Minibinder design against an Enterobacteriaceae DUF3757 domain-containing protein

Target sequence: MWWSKTLILGSLAWLFSSSVFAGKVSCPPVLKEGNKTHRMNLVDVFVGPPEERASLLPDTDEKMVWTLKDSQDYAKKHNTSVFLVCQYKGTHKTATVKVPTTAQKCSAWYGDSKEELYASCE

Starting binder, 88 residues: RRRRLSLRLFLPSPRQRRRLASLQVRRSGASGAPARDDDGRPVRARITSLRRVDGVAVASVQFEDPDIPPATARAVLRDGFLTIEADV

Structure prediction before any mutation:
Amino acid sequence: MWWSKTLILGSLAWLFSSSVFAGKVSCPPVLKEGNKTHRMNLVDVFVGPPEERASLLPDTDEKMVWTLKDSQDYAKKHNTSVFLVCQYKGTHKTATVKVPTTAQKCSAWYGDSKEELYASCE
Amino acid sequence: RRRRLSLRLFLPSPRQRRRLASLQVRRSGASGAPARDDDGRPVRARITSLRRVDGVAVASVQFEDPDIPPATARAVLRDGFLTIEADV
């Protein structure tokens, strides 16, 4: 509700930007809401629409890595997609990125600061 | 009945199902899975244990929001999906 128009346009824009990298898609690491900026602080990967709540566990508990083979097989069989969902500190607004059918892995990692979270699928 | 929170995970293989049981019993601070309240709003939650009590699978869940107390609930695995619903 609070950013529905922006979310729709933002999701499409992110898909186009990610296509430049041969099937790589990424969460925006920062989200703008008015004059405020919000750092990404949580990443989830879903098979099917996020409202269906079918999230994936990372492959291990030490690394935020998701191998997508089984999820992509399921998505293909059920005519749906894998989705990367990006959540931000201090806002309910999210970015939802459709993961290309060619992507085999999602990853999330911290940059030089523990407050710099990044995520992509390829 | 103020809130009902649900958490759902896709666990398509026996390997992933074994890993969940090991991970959730042994560790704190695992990546949370999104739970949702009655209005569909996301509430960050983490499965902290999964055990059997009298033949019924029971999960313990901790929420990132400190105002939501930890919960226990029946866990159902069906068609590769683990579903946990808790009243908080």
């Amino acid at each position: 509700m609070w950013w529905s128009k922006t979310l729709i346009l933002g999701s499409l824009a992110w898909l186009f930007s990610s296509s430049v990298f041969a099937g790589k898609v990424s969460c925006p690491p920062v989200l703008k809401e008015g004059n405020k900026t919000h750092r990404m602080n949580l990443v989830d990967v879903f098979v099917g629409p996020p409202e269906e709540r079918a999230s994936l566990l990372p492959d291990t508990d030490e690394k935020m890595v998701w191998t997508l083979k089984d999820s992509q097989d399921y998505a293909k069989k059920h005519n749906t997609s894998v989705f990367l969902v990006c959540q931000y500190k201090g806002t309910h607004k999210t970015a939802t990125v459709k993961v290309p059918t060619t992507a085999q892995k999602c990853s999330a990692w911290y940059g030089d600061s523990k407050e710099e979270l990044y995520a992509s699928c390829e | 009945r103020r809130r009902r929170l649900s958490l759902r995970l896709f666990l398509p293989s026996p390997r992933q199902r074994r890993r969940l049981a090991s991970l959730q019993v042994r560790r704190s601070g695992a990546s949370g899975a999104p739970a949702r309240d009655d209005d569909g709003r996301p509430v960050r939650a983490r499965i902290t244990s999964l055990r059997r009590v009298d033949g019924v699978a029971v999960a313990s869940v901790q929420f990132e929001d400190p105002d939501i107390p930890p919960a226990t609930a029946r866990a159902v695995l069906r068609d590769g999906f683990l579903t946990i619903e808790a009243d908080v």

The site centres on a target loop running from R53 to M64, which offers a positive charge at R53, backbone hydrogen bonds at S55, a hydrophobic side chain at L57 and an acidic stretch at D59, D61 and E62. Around it lie helical residues, including E52, D70 and Y74, and strand residues, including L42, D44, V47 and Q87. The starting binder pairs its first strand with target S55 through the backbones of R8 and F10. All structures and outcomes here come from computation, and none has been measured in the laboratory.

1. R44I, in the binder's third strand, is predicted to bind about as well as the start. The arginine lies against target L42 and hydrogen bonds to Q87, whereas isoleucine finds no lasting partner and the binder shifts. Those contacts appear dispensable in this setting. The start remains the incumbent, the best design so far and the basis for the next.

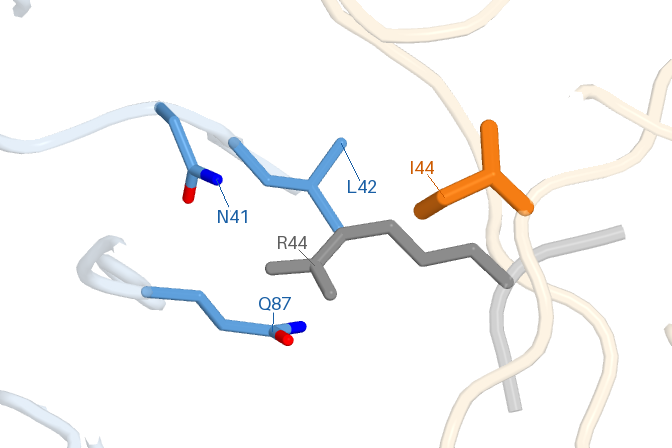
R44I beside target N41, L42 and Q87, with the old side chain in gray, the new one in orange and target residues in blue. The close-ups each come from a single predicted structure, whose polar contacts are dashed; some don't hold up in repeat predictions, and the text doesn't count them.

2. L9S, in the first strand, is predicted to bind worse and is dropped. Leucine rests on target S55 and L57, and with serine the binder cannot be placed reliably. A small polar side chain probably gives too little cover to this part of the loop.

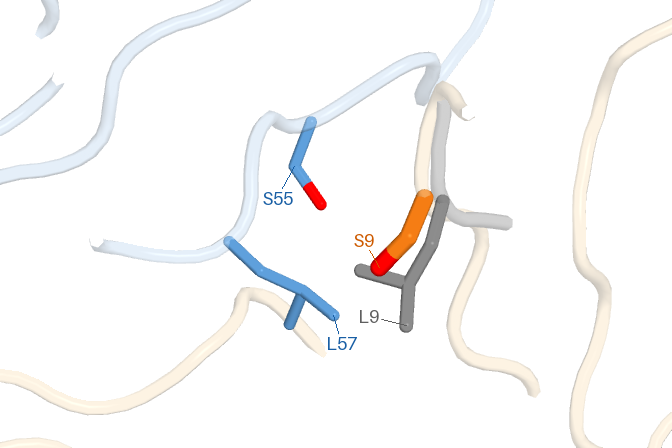
L9S with target S55 and L57.

3. L23K/R27Q/R44E leaves predicted binding essentially unchanged, so the incumbent stays. Binder loop position 23 grazes target D61 with either side chain, and position 27 has no stable contact. Glutamate at 44 loses the bond to target Q87 and only brushes L42. The binder shifts, bringing its F10 onto target D70 and its F81 onto target V47, which may offset the loss.

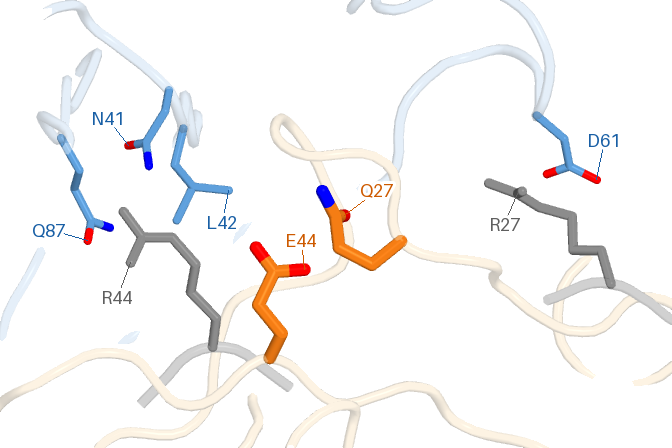
R44E and R27Q with target N41, L42, D61 and Q87.

4. L9T/S13L/R44S is predicted to bind worse and is set aside. The swaps replace the leucine on target S55 and L57, a loop serine near target D70 and the arginine on target L42 and Q87. No dependable complex emerges. A polar residue at binder position 9 is a plausible cause, given design 2, but it is not isolated here.

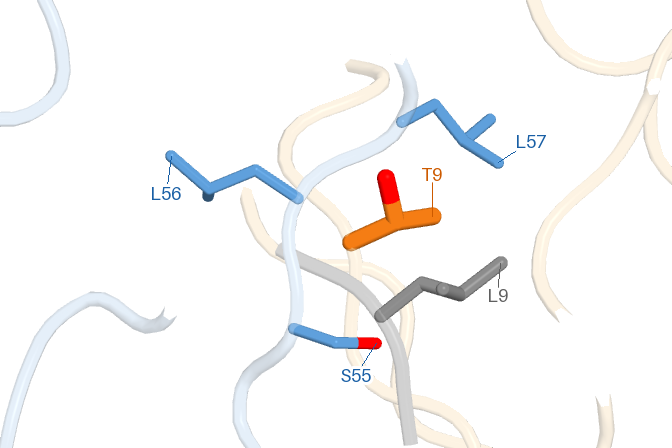
L9T with target S55, L56 and L57.

5. A33F, in the second strand, is predicted to bind far better and becomes the incumbent. Alanine hardly reaches target S55, while phenylalanine lies against target L57. The binder resettles, with its R19 also meeting L57 and its F10 meeting target D70, though its S6 and R8 lose hydrogen bonds to target R53 and E52. Burying the target's leucine under a large nonpolar ring likely outweighs those losses.

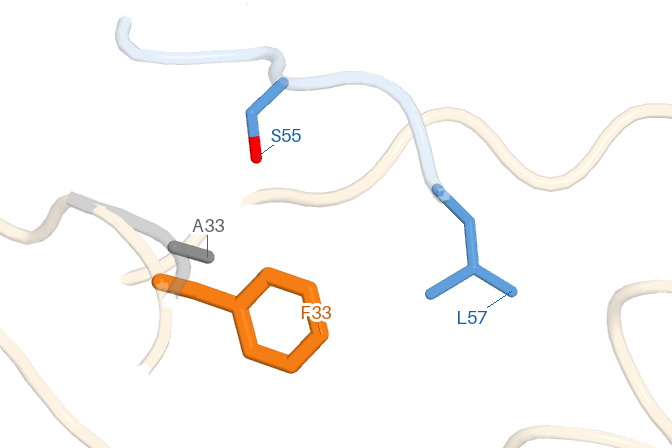
A33F with target S55 and L57.

6. With S13Y/R27N/F33M, the design is predicted to bind far worse, and F33 stays. Binder loop residues S13 and R27 have no lasting contacts to lose, but F33 covers target L57. The new complex is too uncertain to read. Flexible methionine may be a poor substitute for the flat ring, although the loop swaps could contribute.

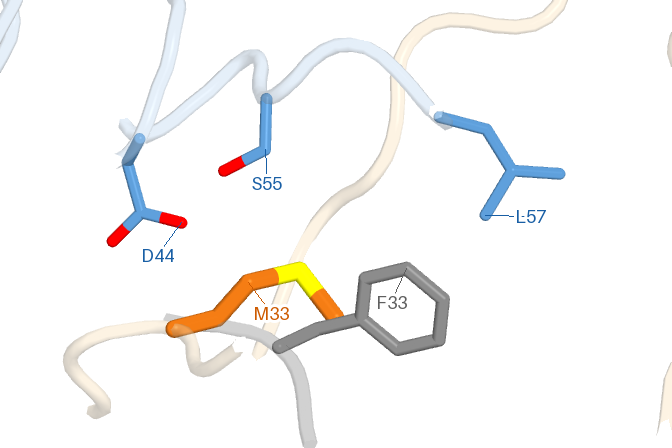
F33M with target D44, S55 and L57.

7. L9I/G32R is predicted to bind better, and both swaps carry forward. Isoleucine touches target S55 more lightly than leucine does, and binder loop position 32 has no steady partner before or after, so the contacts do not explain the gain. Isoleucine's preference for strands, or added positive charge near an acidic loop, might help.

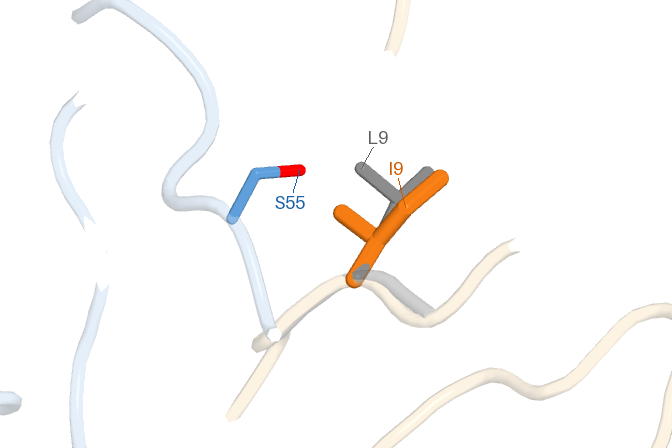
L9I with target S55.

8. Q16M/A30G is predicted to bind worse than the incumbent and is not kept. In the binder's first helix, methionine settles on target L57, which glutamine only skims. Glycine at loop position 30 gives up alanine's light contacts with target L57, P58, T60 and D61. That loss, or a looser loop, may cost more than the methionine adds.

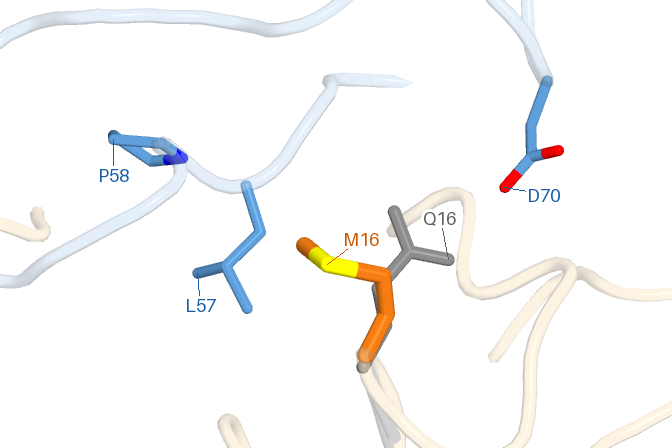
Q16M with target L57, P58 and D70.

9. P12S/R19L is predicted to bind far worse and is discarded. Binder P12 sits against target D70. From the first helix, R19 lies along target L57, D59 and T60, hydrogen bonds to the backbone from P58 to T60 and forms a salt bridge with D61. Leucine can make none of these polar interactions, and serine lacks proline's rigidity. Either swap could explain why the binder no longer has a clear placement.

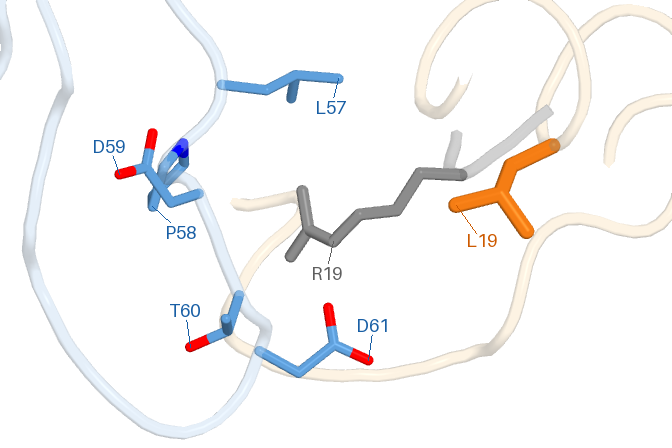
R19L with target L57, P58, D59, T60 and D61.

10. For R8F/R44N, predicted binding is far worse, and the incumbent holds. Binder R8 touches target A54 and pairs with the S55 backbone, while binder R44 now forms a salt bridge with target D44 besides touching L42. No trustworthy arrangement is found without them. Since position 44 tolerates swaps in designs 1 and 3, suspicion falls on R8F, but those designs had no salt bridge at 44 to lose.

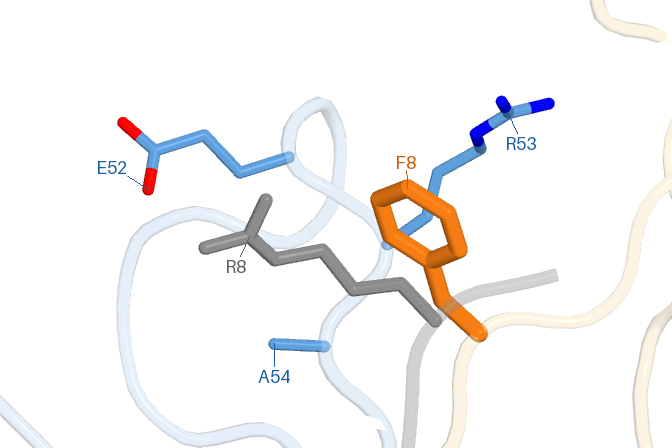
R8F with target E52, R53 and A54.

11. P42D/S49G/F81I is predicted to bind better and takes over as incumbent. In the third strand, aspartate forms a salt bridge with target R53, which proline scarcely reaches, and position 49 stays out of contact. In the sixth strand, isoleucine keeps phenylalanine's contacts with target A54 and Y74 but loses V47. Binder R8 also gains hydrogen bonds to the backbone of target E52 and R53. The new charge pair is a likely contributor, though the swaps are not separated.

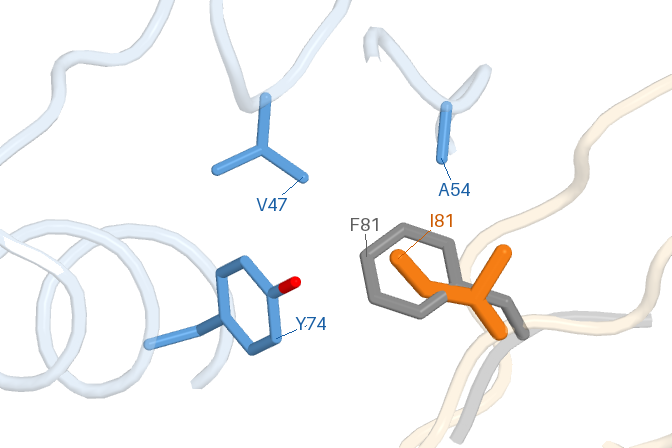
F81I with target V47, A54 and Y74.

12. Q24P/R36V/I47V is predicted to bind better, and all three swaps are kept. Binder R36, in the second strand, hydrogen bonds to the backbone of target P50 but puts its positive charge beside target R53. Valine rests against R53 instead, presumably relieving the repulsion. Binder P24 just reaches target D61, and position 47 has no stable contact. Elsewhere, binder R8 gains a salt bridge with target E52, and binder A30 pairs its backbone with that of target D61.

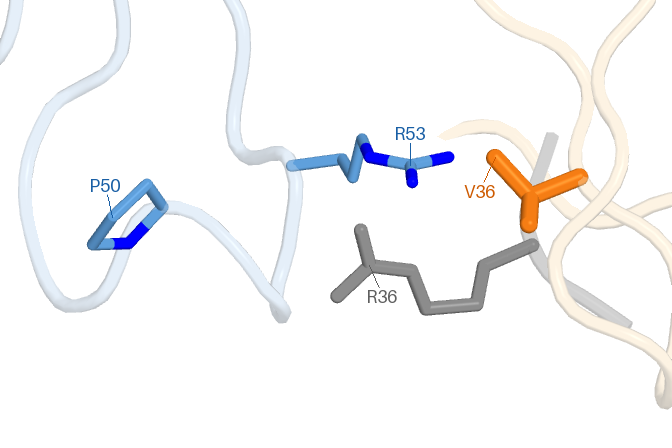
R36V with target P50 and R53.

13. V36L/D42V is predicted to bind worse and is dropped. Leucine at 36 still lies against target R53, but valine at 42 loses the salt bridge to it and finds nothing in its place. Binder L23, R26 and A30 also lose interactions with target D61. The missing charge pair is the simplest explanation, though the bulkier leucine may matter too.

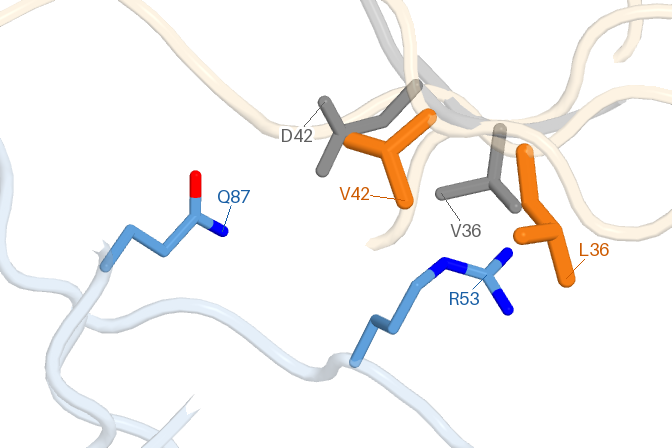
V36L and D42V with target R53 and Q87.

14. I9Q/F10L/P34W gives a design predicted to bind far worse, leaving the incumbent in place. Binder F10 nestles among target V47, L56, D70, S71 and Y74, binder P34 meets target F46 and R53, and binder I9 grazes target S55. The altered complex cannot be modelled with confidence. Leucine may underfill the ring's pocket, tryptophan may crowd the proline's place, and position 9 is again polar.

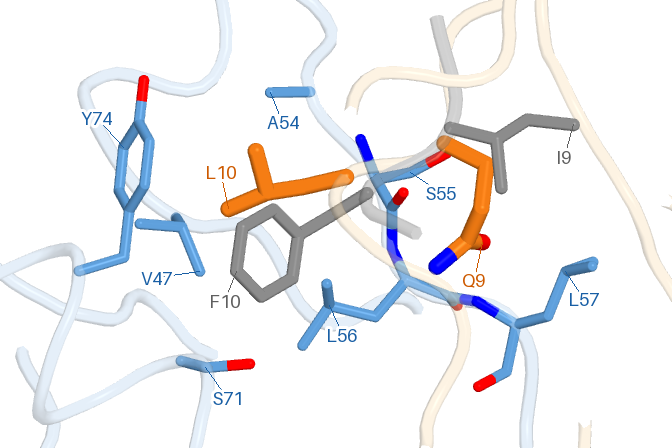
F10L and I9Q with target V47, A54, S55, L56, L57, S71 and Y74.

15. I9L/L11V/R44V is predicted to bind far worse and is not carried forward. Binder position 9 still brushes target S55, and position 11 still meets target L57. The clearest local change is at 44, where valine loses both the contact with target L42 and the salt bridge with target D44. Binder R26 and A30 also lose bonds to target D61. The arginine may matter more here than in the start, although it is not tested alone.

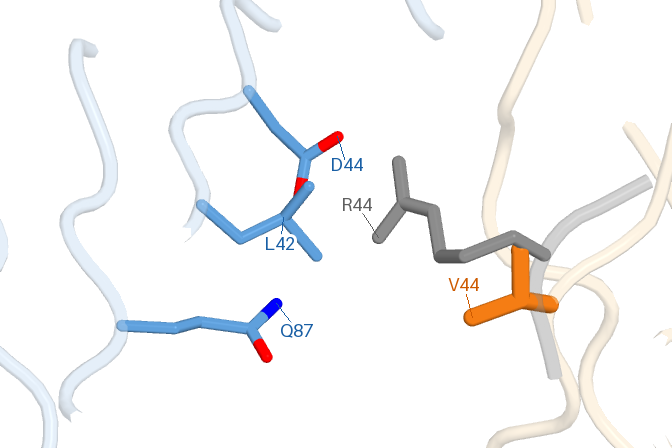
R44V with target L42, D44 and Q87.

16. With R8M/L23K/D42W, the binder is predicted to bind worse, so the incumbent stays. Methionine keeps the backbone pairing with target S55 and touches E52 and A54, but cannot reproduce arginine's salt bridge and hydrogen bond to E52. Lysine at 23 loses leucine's contact with target D61, and tryptophan at 42 trades the salt bridge with target R53 for contact with Q87. Nonpolar contact seems not to repay the lost charge pairs.

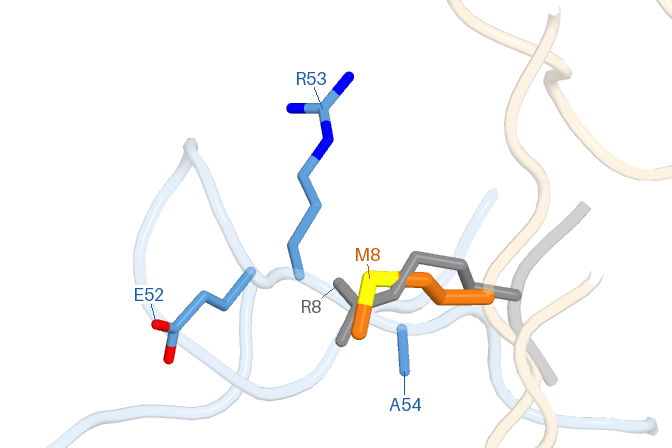
R8M with target E52, R53 and A54.

17. G29H/D42Y is predicted to bind worse and is set aside. Histidine in the binder's loop reaches target M64, where glycine only skims D61. Tyrosine lies against target R53 and Q87 and hydrogen bonds to the latter, but the salt bridge is gone, as are bonds from binder R26 and A30 to target D61. Together with designs 13 and 16, this suggests that charge counts for more than size at position 42.

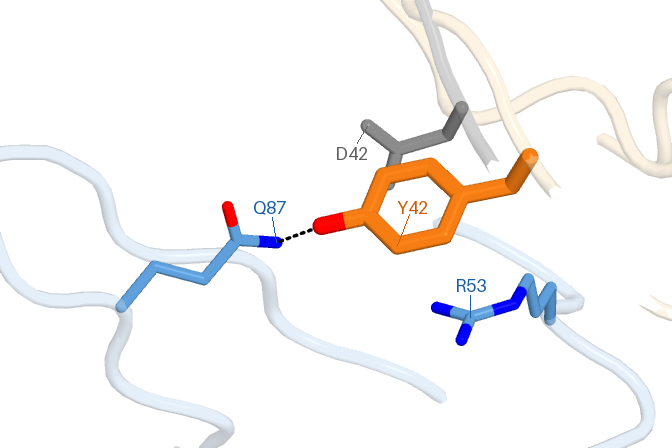
D42Y with target R53 and Q87.

18. For A30N/F33Q, predicted binding is far worse, and neither swap is kept. Alanine fits against target P58, D61 and M64 while its backbone hydrogen bonds to D61, and asparagine retains only M64. Glutamine at 33 still touches target L57 and adds a hydrogen bond to S55, but an amide is probably poorer cover for leucine than an aromatic ring. Both swaps may contribute.

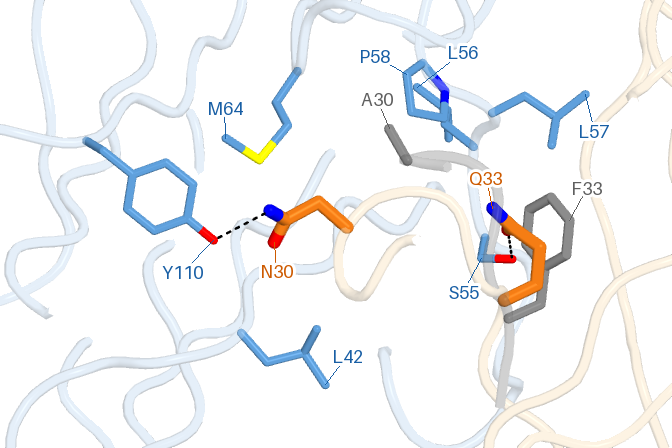
A30N and F33Q, with the old binder overlaid on the new pose, near target S55, L56, L57, P58 and M64.

19. I81V, in the sixth strand, is predicted to bind far worse and is discarded. In the incumbent, isoleucine lightly touches target A54 and Y74, and the shorter valine grazes only Y74. Binder R26 and A30 also lose their bonds to target D61. So small a local change hardly explains the size of the effect, and isoleucine may help support the binder's shape or seating.

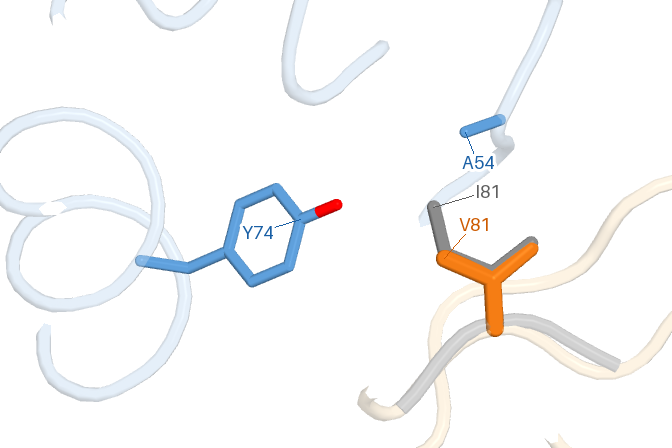
I81V with target A54 and Y74.

The best design overall is design 12, which carries L9I/Q24P/G32R/A33F/R36V/P42D/I47V/S49G/F81I. It is predicted to bind far better than the start, and its interface is modelled with confidence.

Final sequence: RRRRLSLRIFLPSPRQRRRLASLPVRRSGASRFPAVDDDGRDVRARVTGLRRVDGVAVASVQFEDPDIPPATARAVLRDGILTIEADV

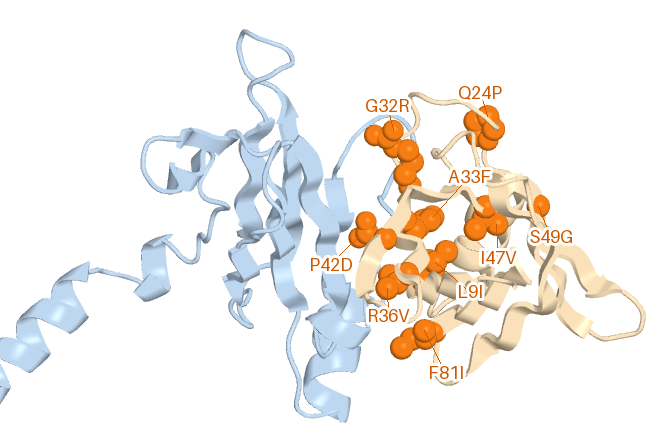
The whole final complex, with the target in pale blue, the binder in pale orange and side chains that differ from the start as orange spheres.

The predictions favor a binder that pairs its first strand with target S55 and surrounds that pairing with nonpolar side chains. Single swaps give the clearest support to phenylalanine at binder position 33, over target L57, and to isoleucine rather than valine at 81. Binder position 9 does best when hydrophobic, while binder F10 fills the space between target V47 and Y74 and binder L11 adds cover to target L57.

Around this core, the predictions favor complementary charges, though the evidence comes from combined swaps. Target R53 is best met by aspartate at binder position 42 and a small nonpolar residue at 36. Binder arginines 8, 26 and 44 pair with target E52, D61/E62 and D44 respectively, and binder R19 hydrogen bonds to the target loop's backbone. Alanine at binder position 30 suits a close backbone approach to target D61. The changes to avoid are polar residues at 9 or 33, smaller side chains at 10 or 81, a positive charge beside target R53, and trading salt bridges for bulk.